Mutations in a minibinder against a streptococcal DNA repair methyltransferase

The starting design was a helical minibinder of 73 residues, modelled against methylated-DNA--[protein]-cysteine S-methyltransferase from Streptococcus. Every structure and effect described here was computed, and none was confirmed by experiment.

Target sequence: MYYRQYYVSPIGRLSLVAGEEVLYGIWLKGQNHFQSGFKEEELADTSNPILEVTKKWLQAYFKGENPSPDDLPLAERGTAFQQRVWLALSEIPMGQIRTYGQIGKAISCQSAQAVGTAVSKNPWLILIPCHRVLPSSGHLGNYAAGEYAKRFLLRLEGLRFDKP

Starting binder sequence: QERLEDIDEAEIRDLFLYFPKEAREEEIKDFREDYAGRPEQLAKVDRLEKAAEKLPNKYEEMLRRRAEARRRQ

The predicted pose of the binder on its target:
């Protein structure tokens, strides 16, 4: 049984999906790959302990705190390559940036495009901080939840970007 | 169409403390669309909209504090 709740955030409605003991995803309503892997009929619109901890994590984050992601047990998802990319993303501290090339180097992958594709499929928005990855140009770049959300999250973390 | 839970007015007020004005306005519009045809929920939305005009903006204060912390480093 999978449980879903929506969280009201300054970037829009976040869909949170958990099983009995693990979090399966956090998505912005309308983003690319929204609720990937789930049919609506599989989702019970009710809370559980995992969703409640996730909401508290998000509340702390949006208040400008740096809550530890270790408090949230994540499901095993994705290919081995995707998991390596997402782990590398999770190591980027709040307020810091990496380029796709830097992520590639960290996991011994020369293809920034392959890294970017894996980044775009991250099922845990914000928690696995794909918003902290930029193209080497320094421009904001793409983000699964859109440019406004990426800019908002980075500004919240103390970073400012010029107009694209 | 999904059935939405009732609005927790107190919870939303707390969240709005950390929203910029534009995000508060956007969420109010979304609530009116989502809860159309449910007058008890729409009454909560009306109260939240009025409250949002007077709520403190902790979002801007948070940004200032973060900028100051970086300068101390």
């Amino acid at each position: 049984m999978y449980y879903r709740q929506y969280y009201v955030s300054p970037i829009g409605r976040l869909s949170l999906v958990a099983g009995e003991e693990v979090l399966y995803g956090i998505w912005l309503k309308g983003q690319n790959h929204f609720q990937s892997g789930f049919k609506e009929e599989e989702l019970a619109d009710t809370s559980n302990p995992i969703l409640e901890v996730t909401k508290k994590w998000l509340q702390a984050y949006f208040k400008g705190e740096n809550p530890s992601p270790d408090d949230l047990p994540l499901a095993e998802r994705g290919t081995a390559f995707q998991q390596r990319v997402w782990l590398a993303l999770s190591e980027i501290p709040m307020g810091q940036i990496r380029t796709y090339g830097q992520i590639g180097k960290a996991i011994s992958c020369q293809s920034a495009q392959a890294v970017g594709t894996a980044v775009s499929k991250n099922p845990w928005l914000i928690l696995i901080p794909c918003h902290r990855v930029l193209p080497s140009s320094g421009h904001l770049g793409n983000y699964a939840a859109g440019e406004y959300a990426k800019r908002f999250l980075l500004r919240l973390e103390g970073l400012r970007f010029d107009k694209p | 169409q999904e059935r939405l839970e009732d609005i927790d007015e107190a919870e939303i007020r707390d969240l709005f403390l950390y929203f910029p004005k534009e995000a508060r306005e956007e969420e109010i519009k979304d609530f009116r669309e989502d809860y159309a045809g449910r007058p008890e929920q729409l009454a909560k939305v009306d109260r939240l909209e009025k409250a949002a005009e007077k709520l403190p903006n902790k979002y801007e204060e948070m940004l200032r504090r973060r900028a100051e912390a970086r300068r101390r480093q």

The binder covered the target's N-terminal strands and the neighboring helices. In its N-terminal loop, E5 hydrogen bonded to target Q5, and E2 lay near the similarly charged target D45. From its first helix and the following loop, I12 rested on target V8, Y18 on K63, F19 on the stretch from V8 to P10, and P20 on F152. Its second helix set A23 against target P10 and E27 against V8, while E27 and D34 formed salt bridges with target R13.

The binder's fourth helix placed Y59 against target F152, M62 against G64 and L156, and L63 against R155. Further along, binder R66 hydrogen bonded to the backbone of target G64 and L156, and R70 to that of G158. Each variant was built on the best design so far and compared with it.

The first variant changed E to Q at position 5, and the predicted effect was positive. In the binder's N-terminal loop, the glutamate had hydrogen bonded to target Q5, which the glutamine only grazed. Binder R70 also lost its bond to the backbone of target G158, so the contacts did not explain the gain. One possibility is that a neutral amide suited the surface near the acidic target D45 better than a negative charge did. Q5 was carried forward.

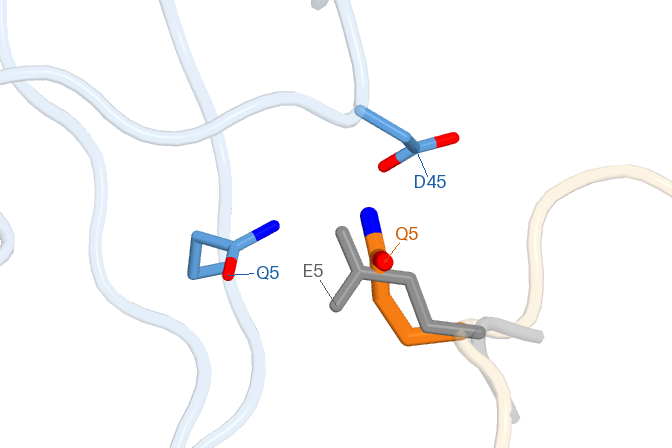
E to Q at position 5 near target Q5 and D45, with the old side chain in gray, the new one in orange and target residues in blue. Throughout, dashed lines are the polar contacts of just the one model drawn; only those that persist from model to model count as bonds in the text.

Changing I to L at position 12 together with E to K at position 27 was computed to be strongly unfavorable. Both original residues had leaned on target V8, from the first and second helices respectively, and E27 had also paired with target R13. The variant could not be placed on the target with any confidence. A lysine might have been repelled by R13, or the differently branched leucine might have fitted V8 poorly, but the two mutations could not be separated. Both were dropped.

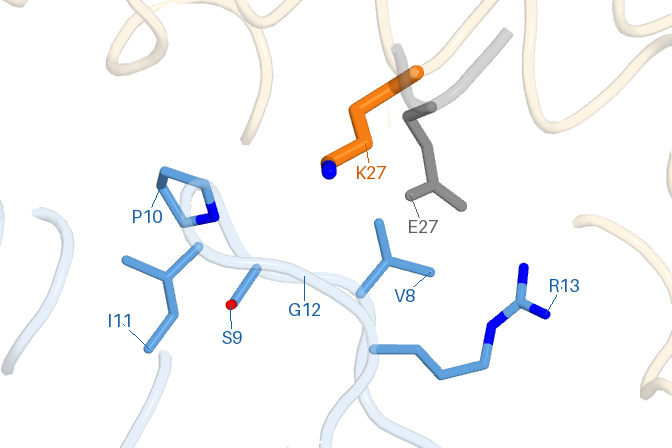
E to K at position 27, with the target stretch from V8 to R13.

For A to R at position 23, predicted binding was much weaker. The alanine, in the second helix, had sat directly against target P10, and with arginine there the prediction yielded no reliable arrangement of the two proteins. A spot that accommodated a methyl group probably had too little room for a long, charged side chain. The alanine stayed.

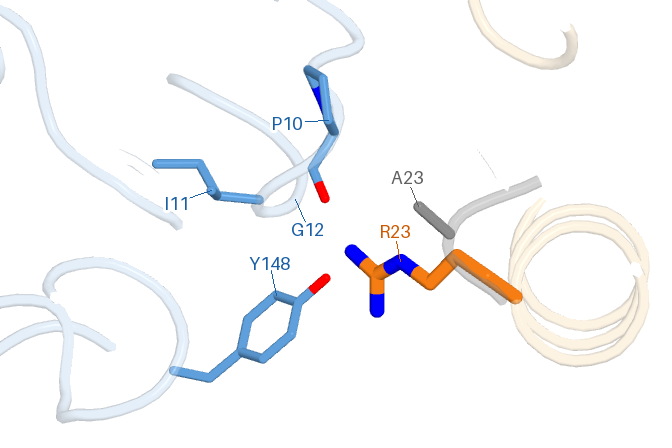
A to R at position 23, laid onto the earlier design's pose, with target P10, I11, G12 and Y148.

The mutation of L to N at position 15 was predicted to be highly beneficial. From the first helix, the leucine had only brushed target Y7, V8 and Q59. The asparagine hydrogen bonded to Y7 and Q59 and to the backbone of V8. An amide can both donate and accept hydrogen bonds, so it appeared to satisfy polar groups that a hydrocarbon side chain could not.

The binder's N-terminal loop gained contacts too, with R3 bonding to the backbone of target E40 and L43, and Q5 settling against target Y6. These may have contributed to the effect. The variant became the best design so far.

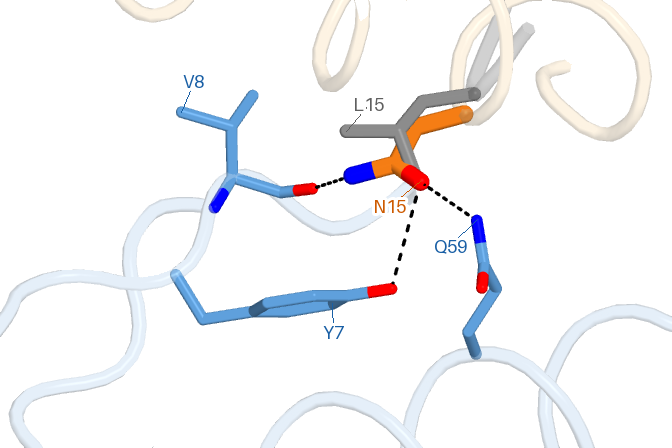
L to N at position 15, with target Y7, V8 and Q59.

A variant combining R to H at position 3 with I to F at position 12 had a strongly negative predicted effect. Although it lay near the positive target R4, the binder's arginine had reached the backbone of target E40 and L43 and formed a salt bridge with D45. Histidine, shorter and mostly uncharged, kept only a faint contact with D45.

The phenylalanine still met target V8, but binder N15 lost its bond to that residue's backbone, perhaps because the larger ring shifted the first helix. A new salt bridge from binder D14 to target K63 and added contacts from binder M62 did not compensate. Either mutation could have been responsible, and neither was kept.

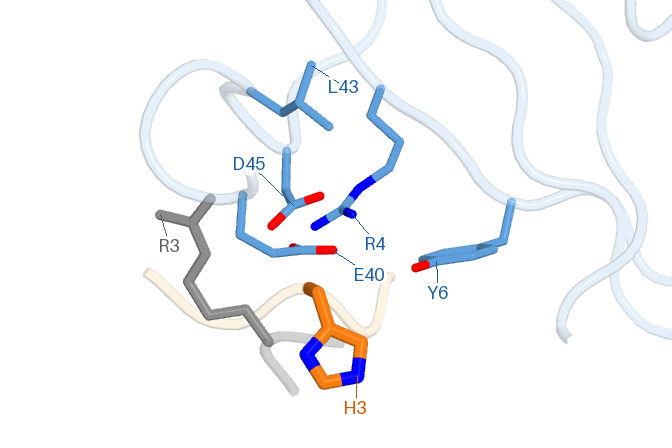
R to H at position 3, with target R4, Y6, E40, L43 and D45.

With E to T at position 27 and A to F at position 67, predicted binding was stronger. The alanine, in the fourth helix, had made no lasting contact, whereas the phenylalanine lay against target R155, G158, L159 and R160. A flat ring can cover exposed glycine backbone and the nonpolar stems of arginines, which plausibly suited this patch. The threonine stayed against target V8 but gave up the salt bridge with R13, showing that this pairing was dispensable here.

Elsewhere, binder L4 took up a contact with target R13 as binder F31 lost one, and binder M62 gained contacts with target K63 and G64. The new ring was an attractive explanation for the gain, but neither mutation was tested alone. Both were carried forward.

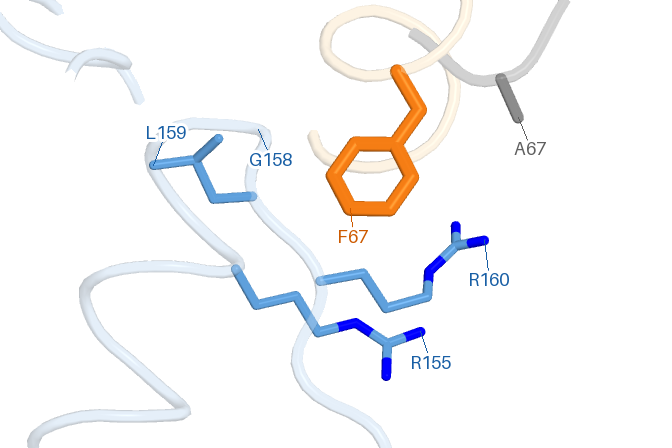
A to F at position 67, with the old binder laid onto the new pose beside target R155, G158, L159 and R160.

Replacing E with K at position 53 was predicted to be neutral. Neither side chain, in the binder's third helix, engaged the target in any sustained way, which probably explained why reversing the charge mattered so little. The best design so far was unchanged.

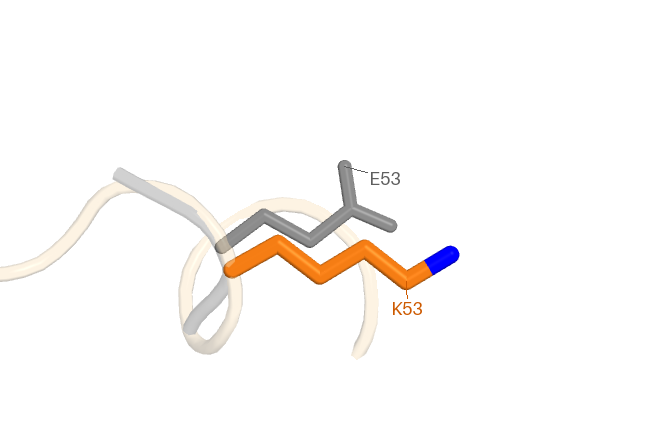
E to K at position 53, with no target residue close enough to be drawn.

When D was changed to Y at position 14, predicted binding stayed about the same. The aspartate, in the first helix, had scarcely reached target Q59. The tyrosine lay against Q59 and K63 and hydrogen bonded to K63, while binder T27 lost its contact with target V8. The gain and the loss may have cancelled, or the new contacts may have been worth little. The mutation was not adopted.

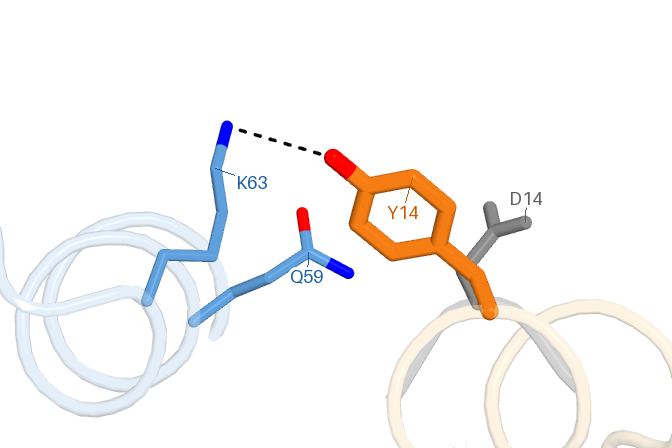
D to Y at position 14, with target Q59 and K63.

The predicted effect of E to K at position 33 was negligible. This position in the second helix made no persistent contact with either charge, even though the next binder residue, D34, had paired with target R13. The glutamate was retained.

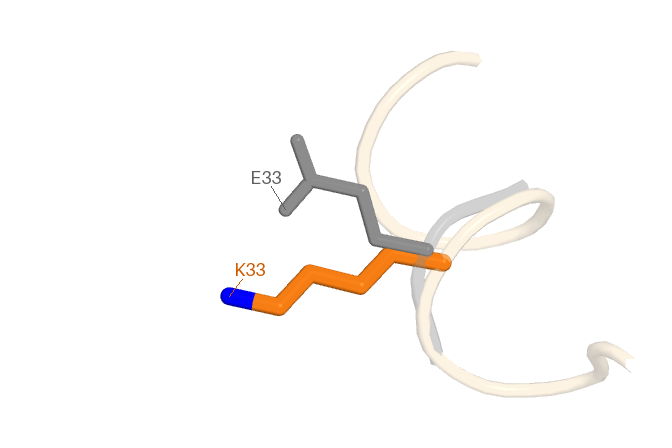
E to K at position 33, with no target residue near enough to appear.

The mutation of Q to L at position 5 was computed to be unfavorable. By this stage the binder's glutamine lay against target Y6 and hydrogen bonded to its backbone. Leucine has no polar group to make that bond, and it rested on target D45 instead. Binder R3 lost its bonds to the backbone of target E40 and L43, and binder L4 left target Y6, although binder D34 gained a salt bridge with target K29. The glutamine therefore seemed to help hold the whole loop in place, and it was kept.

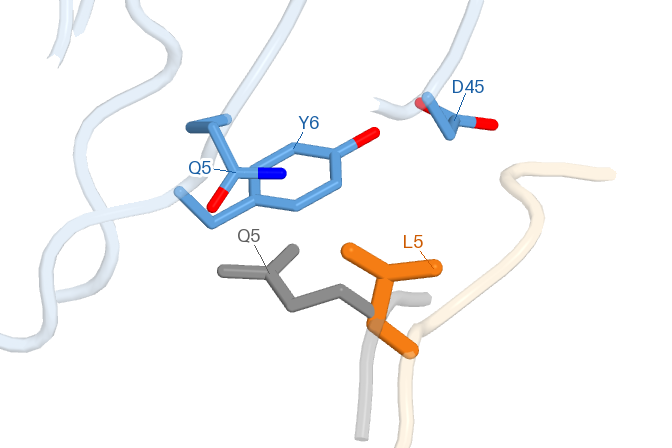
Q to L at position 5, with target Q5, Y6 and D45.

Pairing I to V at position 12 with D to Y at position 14 was predicted to be neutral. The valine, branched at the same carbon as isoleucine, preserved the contact with target V8, and the tyrosine again engaged target Q59 and K63. Binder Q5 gained a contact with target Q5, while binder L4 left target R13 and T27 left V8. Since the tyrosine alone had also been neutral, the smaller valine appeared to be tolerated. Neither mutation was carried forward.

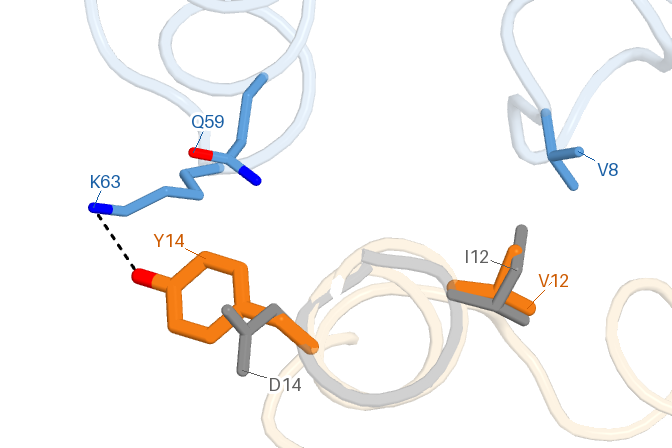
I to V at position 12 and D to Y at position 14, with target V8, Q59 and K63.

Changing Y to F at position 18 made no appreciable difference to predicted binding. Both rings, at the end of the first helix, lay against target K63. This suggested that the contact relied on the aromatic ring, which can cover a lysine's hydrocarbon stem, and that the hydroxyl added little. The tyrosine remained.

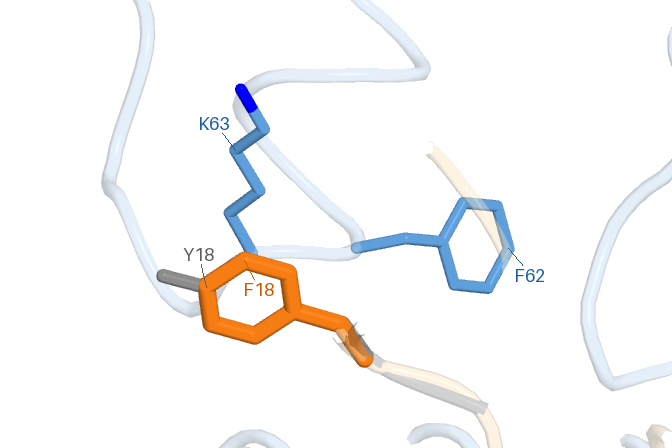
Y to F at position 18, with target F62 and K63.

For L to E at position 17, the computed effect was neutral. Although it sat in the first helix right beside Y18, neither residue kept up a contact with the target, so the added charge presumably had little to act on. Binder T27 lost its contact with target V8 without evident cost. The mutation was set aside.

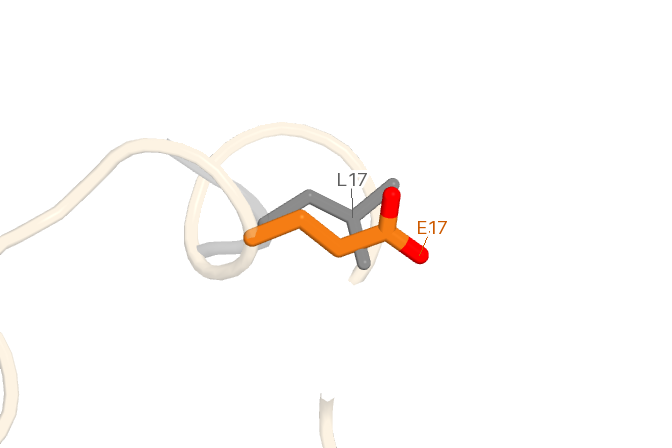
L to E at position 17, with no target residue within drawing range.

The combination of Q to S at position 5 and R to Y at position 70 was predicted to be deleterious. The serine, perhaps too short, lost the glutamine's hold on target Y6 and found no other steady partner. In the fourth helix, the arginine had hydrogen bonded to the backbone of target G95 and G158. The tyrosine bonded to the backbone of M94 instead and lay against G95 and E157, and binder T27 again left target V8. The loss at position 5 echoed the leucine variant, but a cost at position 70 could not be excluded. Both mutations were discarded.

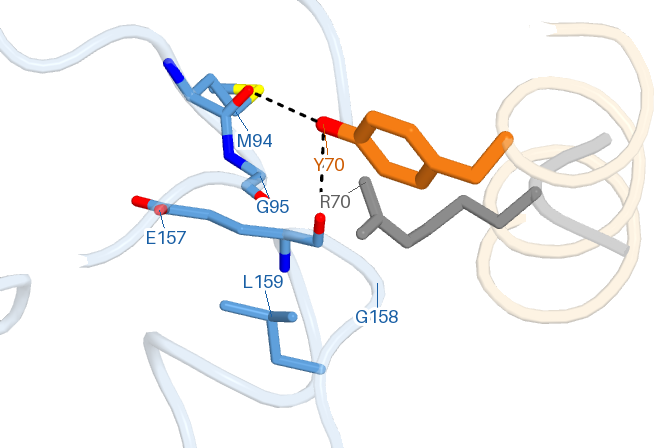
R to Y at position 70, with target M94, G95, E157, G158 and L159.

With Q to E at position 5 and N to P at position 15, predicted binding was far weaker. The glutamate returned to its hydrogen bond with target Q5 and gave up Y6, and binder R3 lost its bonds to the backbone of target E40 and L43. Proline made none of the asparagine's hydrogen bonds to target Y7, V8 and Q59, and it may also have distorted the first helix. Each mutation removed a residue that had earlier been favorable on its own, so both probably contributed. Neither was kept.

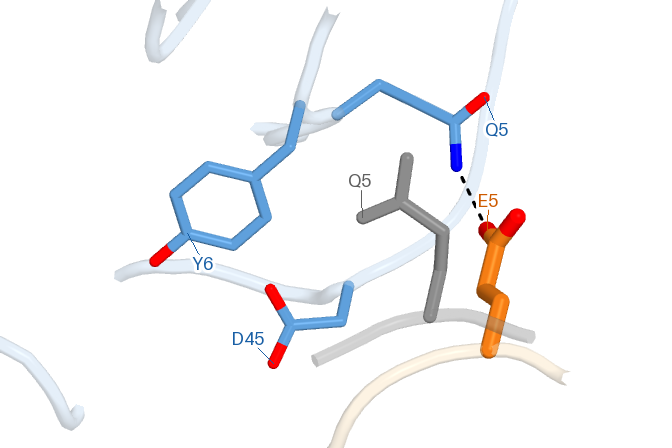
Q to E at position 5, with target Q5, Y6 and D45.

The mutation of Y to R at position 18 was computed to be very unfavorable. The tyrosine had lain against target K63, and the arginine variant had no dependable placement on the target. Because phenylalanine had been tolerated, the likely causes were the loss of the ring and the arrival of a positive charge beside the lysine. The tyrosine was retained.

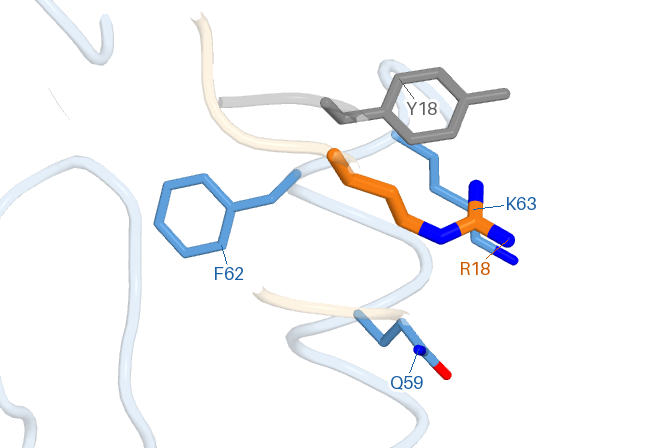
Y to R at position 18, laid onto the earlier design's pose, with target Q59, F62 and K63.

The best design overall carried E to Q at position 5, L to N at position 15, E to T at position 27 and A to F at position 67. Its predicted binding was much stronger than that of the starting design, and its interface was modelled with confidence.

Final binder sequence: QERLQDIDEAEIRDNFLYFPKEAREETIKDFREDYAGRPEQLAKVDRLEKAAEKLPNKYEEMLRRRFEARRRQ

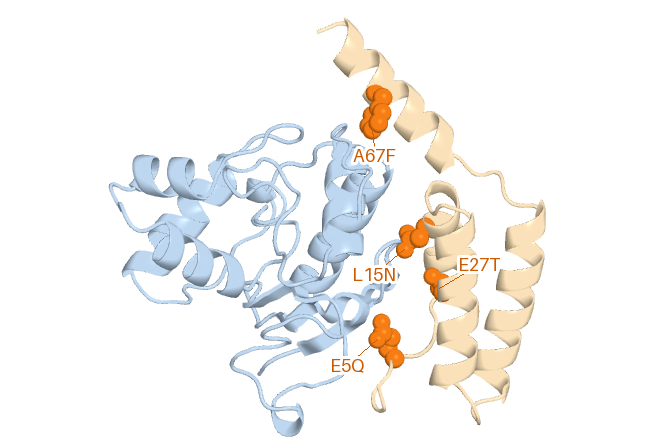
The whole final complex, with the target in pale blue, the binder in pale orange and the side chains that differ from the start as orange spheres.

Against this target, the predictions favored amides along the N-terminal strand. The clearest case was asparagine at binder position 15, bonding to target Y7, Q59 and the V8 backbone, followed by glutamine at position 5, bonding to the Y6 backbone. Next to these lay a largely nonpolar cluster, with isoleucine or valine at binder position 12 on target V8, F19 over V8 to P10, a small alanine at position 23 on P10, and an uncharged aromatic ring at position 18 on K63. At the edges, the favored design had arginines at positions 3 and 70 reaching target backbone, threonine at 27, and phenylalanine at 67 covering target R155 and G158 to R160, though these were only ever changed in pairs. Binder P20, Y59, M62, L63 and R66 held the region around target G64 and F152 to G158 but were never varied.

The predictions disfavored arginine at binder positions 18 and 23, and leucine or glutamate in place of glutamine at position 5. Histidine at 3, serine at 5, leucine or phenylalanine at 12, proline at 15, lysine at 27 and tyrosine at 70 appeared only in unfavorable pairs and remained suspect. Changing the charge at positions 17, 33 and 53, away from the interface, brought no predicted benefit, and neither did the added contacts of a tyrosine at position 14.